The starting design is an 88-residue minibinder that lays its second helix across strands of a WYL domain-containing protein from Pseudomonadota and pairs its last strand with the edge of the target's sheet.

Target: MVTLPRNQTEAVIDRRSDVQDERLERVARLLIWEGRLSRARLMELFGLSGTRASEWLKEFREARPDWVEWDSRLRSLVTTPAAYRAIESSDMAAVELMGGAEPDIGVLDGDSALVLSWDFSRVSPYIFSRLRLAIKDGVRIGFNYSSMSRPSVHARVIEPHSIIRAGRRWHVRGYCVERRDFRDFVLGRMSDVLLTEQVSSHRSTDDAKWNRSVKVRLVAHPALSAEQMQLVRREYFAGTAARSTTCRGPLVPYFIQELRAATDVERQLPPDYQLALDNKEECKEWLFPT

Starting binder: MKRYDTDDILKEWKEFTDEQILILFFLLADEILKVVGDKYKDVVEKAYKIHYSDKVTEEQAEELFDEIEKVVEEARKEGKEIKLVVYQ

Folding the sequences together gives this model.
Amino acid sequence: MVTLPRNQTEAVIDRRSDVQDERLERVARLLIWEGRLSRARLMELFGLSGTRASEWLKEFREARPDWVEWDSRLRSLVTTPAAYRAIESSDMAAVELMGGAEPDIGVLDGDSALVLSWDFSRVSPYIFSRLRLAIKDGVRIGFNYSSMSRPSVHARVIEPHSIIRAGRRWHVRGYCVERRDFRDFVLGRMSDVLLTEQVSSHRSTDDAKWNRSVKVRLVAHPALSAEQMQLVRREYFAGTAARSTTCRGPLVPYFIQELRAATDVERQLPPDYQLALDNKEECKEWLFPT
Amino acid sequence: MKRYDTDDILKEWKEFTDEQILILFFLLADEILKVVGDKYKDVVEKAYKIHYSDKVTEEQAEELFDEIEKVVEEARKEGKEIKLVVYQ
């Protein structure tokens, strides 16, 4: 009989913290992913008095002095390169500080629920935080980027406006200065990020495609049997024959891909495709090329 | 997060990777063109050319940063500031 408790020790360790250690971990996670932390931000997130928020910043600075610096102009703790190097050199600390890329399903106790989150493509908290800061501050950001169509490394400068999680990937959408157009970039394909103070000339309100709302109507796949259609309708549509939602034009293909909805019902067949796009003509310009 | 202004970049560019140097050349060229126009077109075009080549040698970088430094100094004599701030 196998008696090795594979992950029980790690789950128990995650739950065994005193109040101060758990608080310091939450502040660390916030700092790593946001890149800076002010008194006002803590008051907003945790409902603290100004005095208590100042105490939390001081306590974190004393606990991890090499992870942060005080920036008097921003009146904030800001993360240092050393913080990200420490995370990269420690597999367990990186996992804890990333908090998993999954939605909060409440308390996972290991006995009643299990979430499978085997994501082999990690999101760098350093890159994420710098993109978030660039968006918050309305400034340009530079990075090295590779794509499947051009796998060699290329320098890019963008004016970012939105970080998007779509499927298993994080994207940033922004104005690509070089291309003179708005584009999506996969975070996992970025390196060598340089945050700037160069003010962005283009905002999300300038992104015409981003500001177009597109109706997406889904139905059960027409090749299903009547009984199979009813099952799909119950599962996805609360029993109705169709379900519609609106989404931003650039997000339409991600939404369809996530639900595995057929856009060509003759080629994309059950069981792999149990849903189908009903209003293809309205969605056509947004679909990924086949 | 270490802050570098234009003078810091010109002085300490060896602290950046080659790929980051390519980004800096694009940003500096763009700022030069914005602030002083076509007056330094040759320097701006050289910076863009190196950026789009996706490669830079230390010798190229040293030469071009020296040329940019002269542009920055000349702009200051005319009361114009070529401002770039980046964080690493």

Along that helix, Ile23, Leu24, Phe26 and Leu27 cover a largely nonpolar patch formed by the target's Gly142, Phe143, Val157, Val177 and Leu194, and binder Asp30 forms a salt bridge with target Arg140. Binder Val85 and Tyr87 make backbone hydrogen bonds to target Glu197 and Leu195, respectively. All structures and binding changes here are computed rather than measured, reflecting how a structure prediction model rates each variant's interface. Each round alters the parent, the best design so far.

## Round 1: Phe26→Tyr

Phe26→Tyr ranks about level with the parent and is not kept. In the second helix, the phenylalanine rests against target Val157 and Val177, while tyrosine keeps only Val177. Elsewhere, binder Met1 loses its backbone hydrogen bond to target Thr79. The site appears to have room for a hydroxyl on the ring.

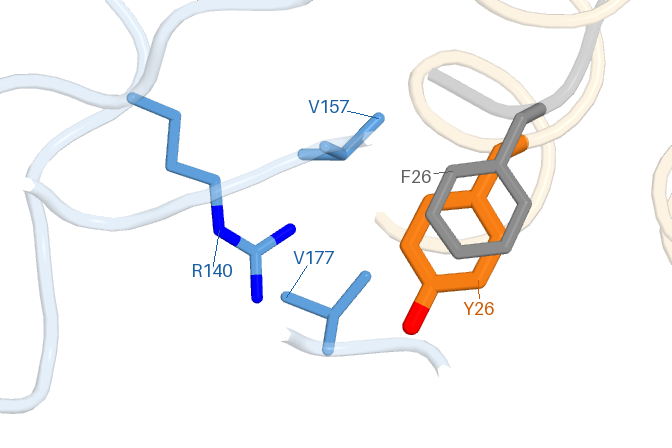
Phe26→Tyr, with the old side chain in gray, the new one in orange, and target Arg140, Val157 and Val177 in blue. These views use one predicted model apiece and draw its polar contacts as dashes; the discussion ignores those that don't recur across predictions.

## Round 2: Thr17→Ser

With Thr17→Ser, predicted affinity rises, and the variant becomes the parent. Threonine, in a loop just before the second helix, only grazes target Asp192; serine grazes Asn144 as well. Such faint contacts do not explain the gain, though dropping the methyl branch may let the loop settle more easily.

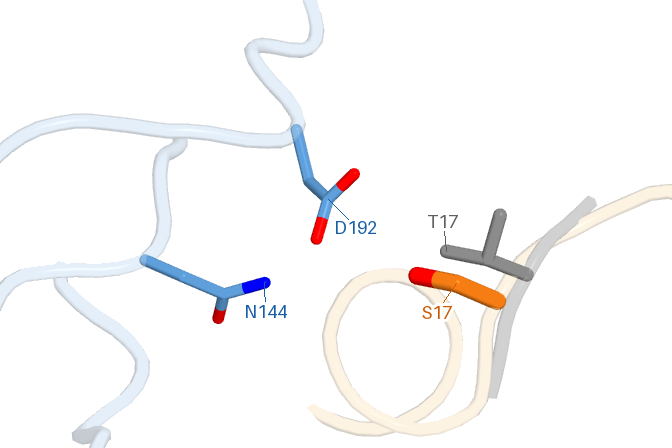
Thr17→Ser beside target Asn144 and Asp192.

## Round 3: Leu27→Lys

Leu27→Lys brings a large predicted loss and is discarded. Leucine reaches from the second helix to target Val157. The lysine variant cannot be placed reliably on the target, so its contacts are unknown. A plausible cause is the cost of bringing a positive charge against a nonpolar surface near target Arg140.

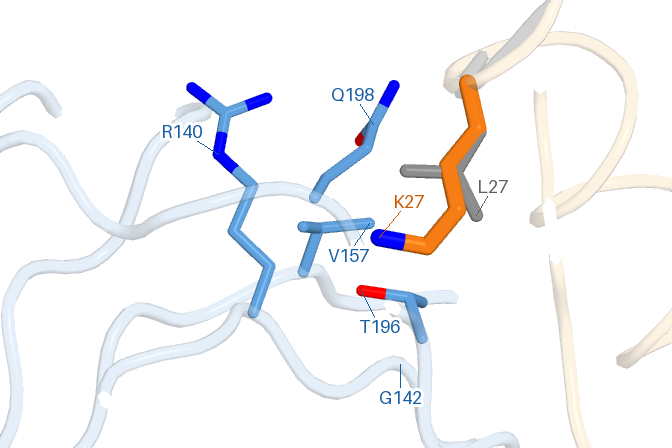
Leu27→Lys laid onto the parent's pose, with target Arg140, Gly142, Val157, Thr196 and Gln198.

## Round 4: Gln20→Asp

Gln20→Asp is predicted to be harmless but no help, so the parent stands. Glutamine, early in the second helix, lies against target Asp192 and Leu194. Aspartate keeps the Leu194 contact and adds a hydrogen bond to target Asn144, but brings its negative charge close to Asp192. The new bond and the repulsion may roughly cancel.

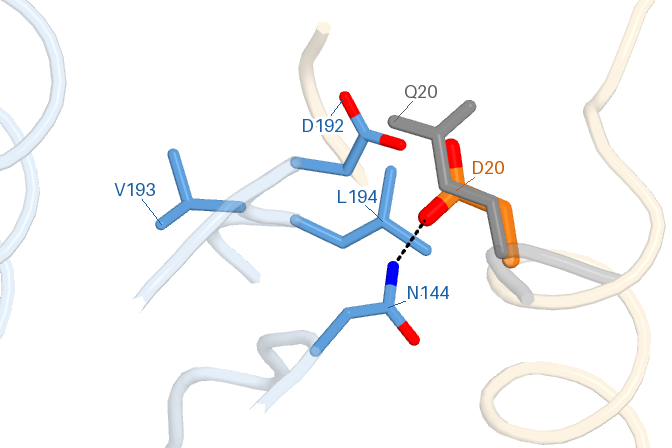
Gln20→Asp among target Asn144, Asp192, Val193 and Leu194.

## Round 5: Asp30→Lys

Asp30→Lys scores far below the parent, and aspartate stays. This second-helix residue supplies the salt bridge to target Arg140, and with lysine the model finds no dependable arrangement for the complex. Reversing the charge probably turns an important attraction into repulsion.

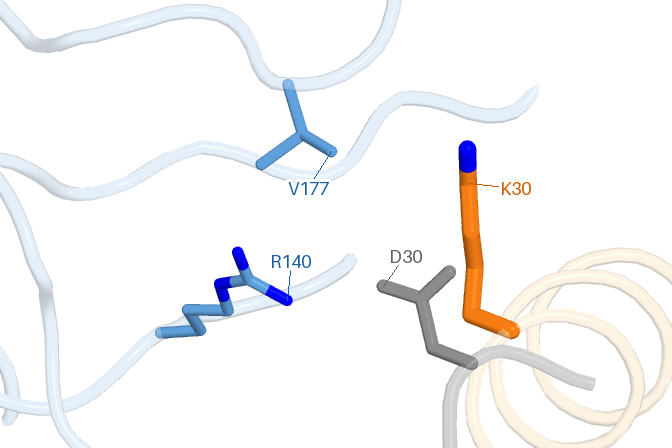
Asp30→Lys with target Arg140 and Val177.

## Round 6: Val86→Met

Predicted affinity falls with Val86→Met, which is dropped. Valine sits in the binder's last strand against target Thr196. Methionine reaches both Thr196 and Leu194, and that target leucine gains a contact with binder Gln88 while losing one with binder Phe16. The longer side chain may disturb its neighbours, and β-branched valine generally suits a strand better.

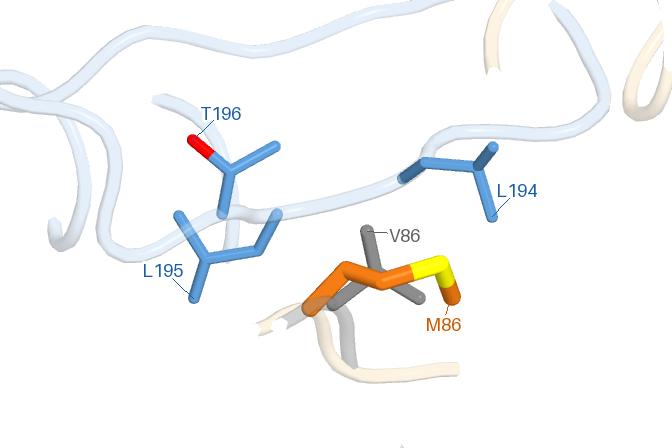
Val86→Met alongside target Leu194, Leu195 and Thr196.

## Round 7: Lys2→Met

Lys2→Met ranks lower than the parent and is set aside. In the binder's first strand, either side chain only brushes target Pro81. Elsewhere, a hydrogen bond between binder His51 and target Glu178 disappears, but the local contacts offer no clear explanation.

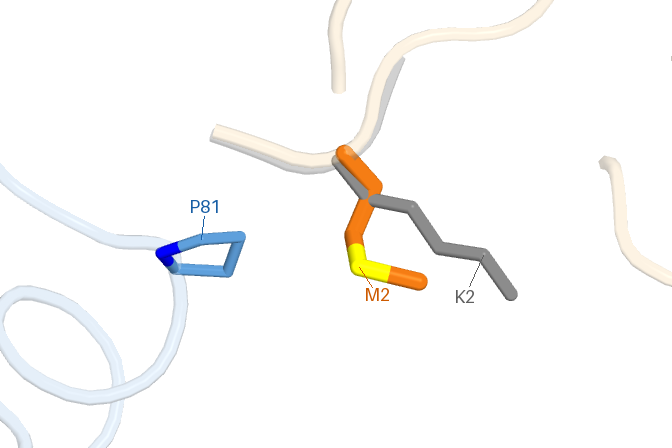
Lys2→Met near target Pro81.

## Round 8: Lys2→Glu

Lys2→Glu is predicted to be harmful, so lysine remains. Glutamate gives up the faint touch on target Pro81 and finds no consistent partner. Since a neutral and an acidic replacement both rank lower, the positive charge may matter, although no contact shows how.

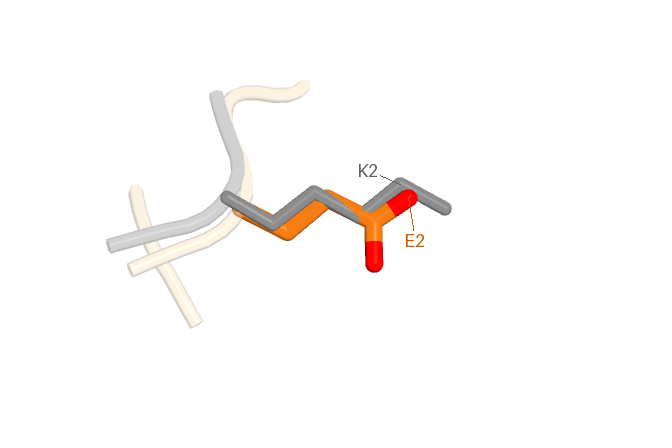
Lys2→Glu, with no target residue close enough to be drawn.

## Round 9: Glu59→Lys

Glu59→Lys leaves predicted affinity about where it was, and the parent is unchanged. The position lies in the fourth helix, where neither residue has a lasting contact with the target. That probably explains why a charge reversal is tolerated here, unlike at binder Asp30.

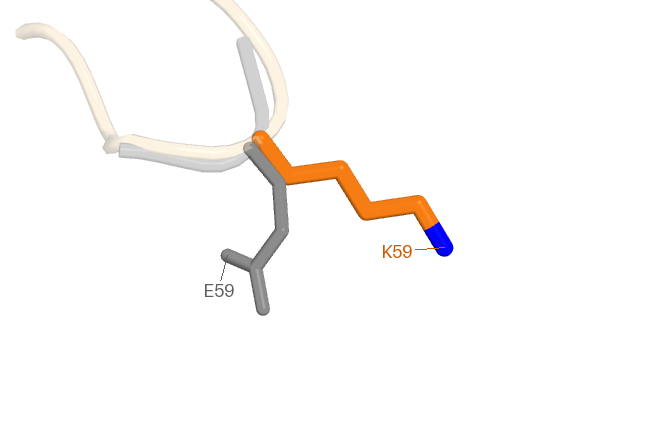
Glu59→Lys, with no target residue within drawing distance.

## Round 10: Phe26→Tyr

Phe26→Tyr, now made alongside Ser17, scores above the parent and is carried forward. As before, the ring keeps target Val177 and lets go of Val157. This time, however, binder Glu19 meets target Val153, binder Leu22 meets target Ala155, and binder Gln88 meets target Leu194, while binder Leu84 leaves target Gln198.

The same substitution makes no difference in round 1, and the two parents differ only at position 17. The benefit therefore seems to depend on context, perhaps through a small shift in how the helix sits.

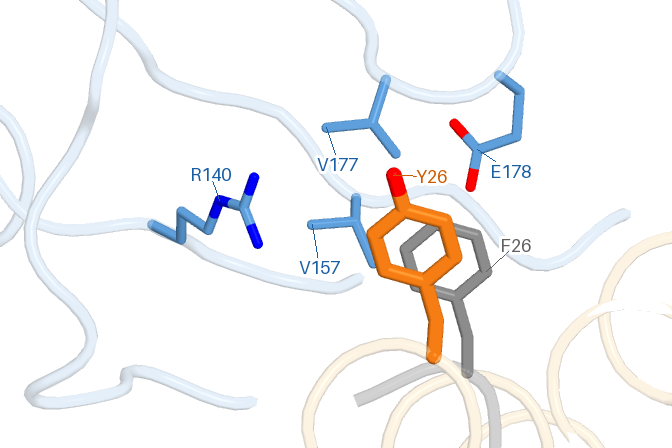
Phe26→Tyr with target Arg140, Val157, Val177 and Glu178.

## Round 11: Tyr26→Glu

Predicted affinity falls steeply with Tyr26→Glu, and tyrosine is retained. Glutamate touches target Val157 instead of Val177. Binder Leu84 regains target Gln198, but the new contacts of binder Glu19 and Leu22 vanish, as does the hydrogen bond from binder His51 to target Glu178. Both aromatic residues outrank glutamate here, suggesting that the two valines are better covered by a broad ring than by a charged group that prefers water.

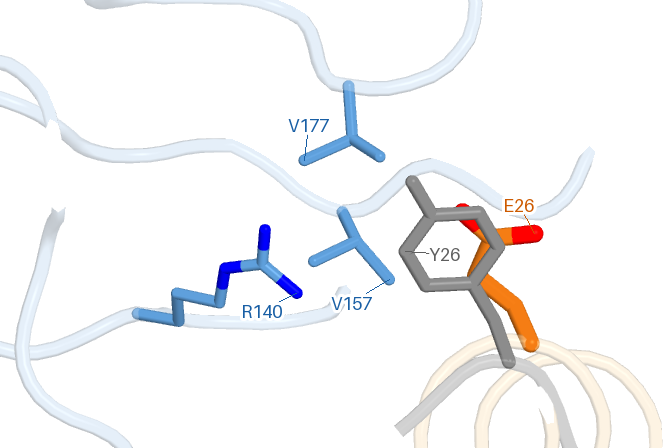
Tyr26→Glu beside target Arg140, Val157 and Val177.

## Round 12: Glu19→Ala

Glu19→Ala gives a large predicted gain and becomes the parent. Glutamate, near the start of the second helix, contacts target Asn144 and Val153 but sits close to the negative charge of target Asp192. Alanine keeps the Asn144 contact without that like-charge pairing, and relief of repulsion is the likeliest reason for the gain.

Other contacts shift too. Binder Tyr26 now reaches target Val157, and binder Asp54 settles against target Val153 while losing a salt bridge to target Arg150 and a hydrogen bond to target His154.

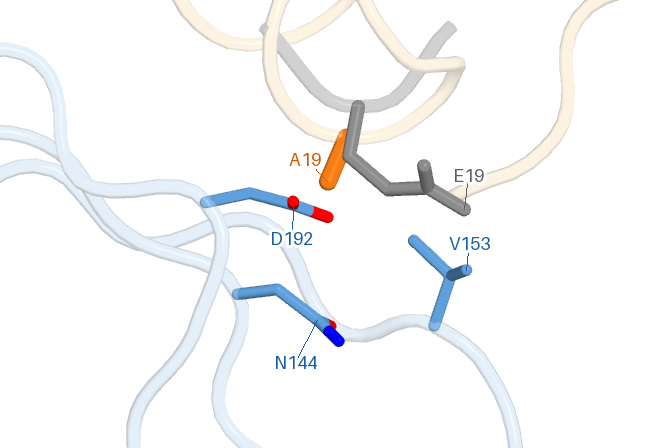
Glu19→Ala among target Asn144, Val153 and Asp192.

## Round 13: Leu27→Lys

Leu27→Lys ranks far lower than the current parent and is rejected. Leucine here contacts target Val157 and Gln198, with a backbone hydrogen bond to the latter. Lysine hydrogen-bonds to Gln198 but leaves Val157 and puts its charge near target Arg140.

Binder Asp30 loses its salt bridge to that arginine, binder Glu31 its hydrogen bond to Gln198, and binder Tyr26 its contact with Val157. New contacts from binder Ile23 to target Ala155 and from binder Asp54 to target His154 do not compensate. This supports the inference from round 3 that positive charge is unwelcome here.

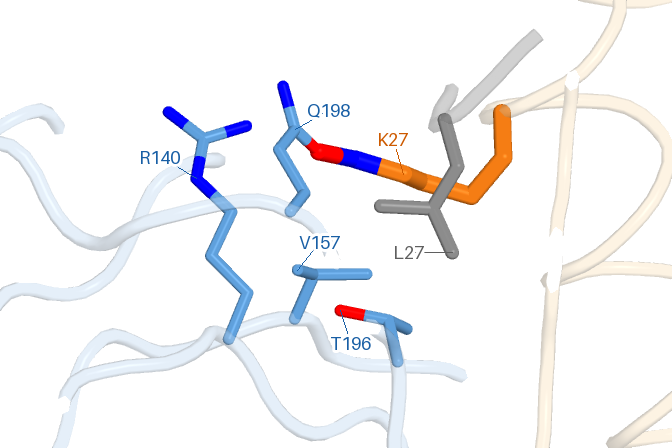
Leu27→Lys with target Arg140, Val157, Thr196 and Gln198.

## Round 14: Leu27→Ser

Leu27→Ser scores on a par with the parent, which keeps its leucine. Serine preserves the backbone hydrogen bond to target Gln198 and also bonds to it through the side chain, while binder Leu84 returns to that glutamine. Neither position 27 nor binder Tyr26 now touches target Val157. Because a small polar residue is tolerated, lysine's predicted losses probably stem from its charge or length more than from the missing leucine.

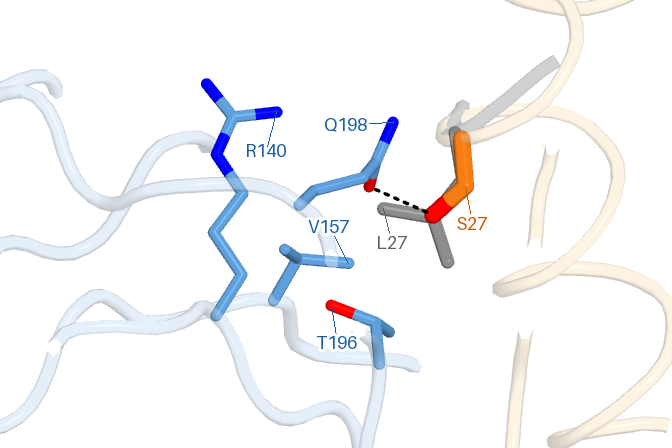
Leu27→Ser with target Arg140, Val157, Thr196 and Gln198.

## Round 15: Tyr52→Phe

Tyr52→Phe is predicted to be neutral and is not adopted. Either ring, projecting from the third helix, leans on target Glu178, so the hydroxyl appears to contribute little.

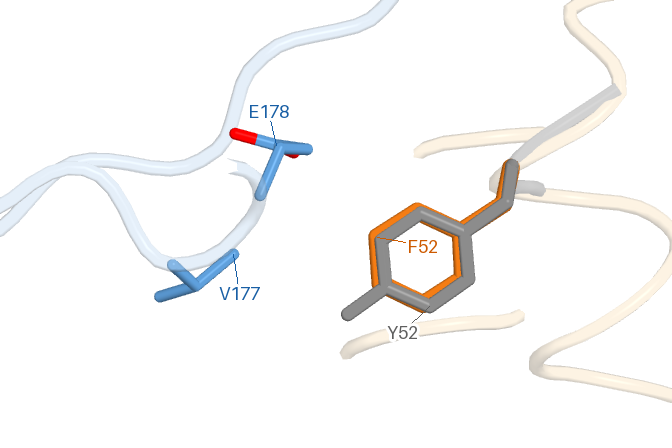
Tyr52→Phe beside target Val177 and Glu178.

## The resulting design

The best design is that of round 12, carrying Thr17→Ser + Glu19→Ala + Phe26→Tyr. It ranks far higher than the start, and its interface is confidently predicted, including a hydrogen bond from binder Ser17 to target Asp192.

Final binder: MKRYDTDDILKEWKEFSDAQILILFYLLADEILKVVGDKYKDVVEKAYKIHYSDKVTEEQAEELFDEIEKVVEEARKEGKEIKLVVYQ

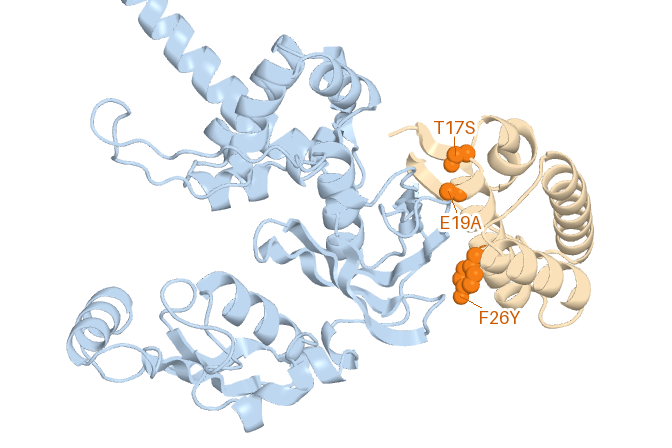
The whole final complex, with the target in pale blue, the binder in pale orange, and side chains that differ from the start as orange spheres.

## What this target wants

The predictions favor a helix with a mostly nonpolar face. Binder Ile23 and Leu24, never varied here, cover target Leu194 and its surroundings. Position 26 does best with an aromatic ring over target Val157 and Val177, with tyrosine preferred once Ser17 is present. Position 27 accepts leucine or serine, and position 52 either tyrosine or phenylalanine. Binder residues 85 to 87 pair with the target's edge strand, where valine is favored over methionine at 86.

The two ends of the helix's contact face have different charge preferences. Near target Arg140, the predictions favor aspartate at binder position 30 and strongly disfavor lysine at 27 or 30, as well as glutamate in place of the ring at 26. Near target Asp192, they favor serine at 17 and small, uncharged alanine over glutamate at 19, although aspartate is tolerated at 20, where it can hydrogen-bond to target Asn144. They also favor keeping binder Lys2, for reasons the contacts do not reveal.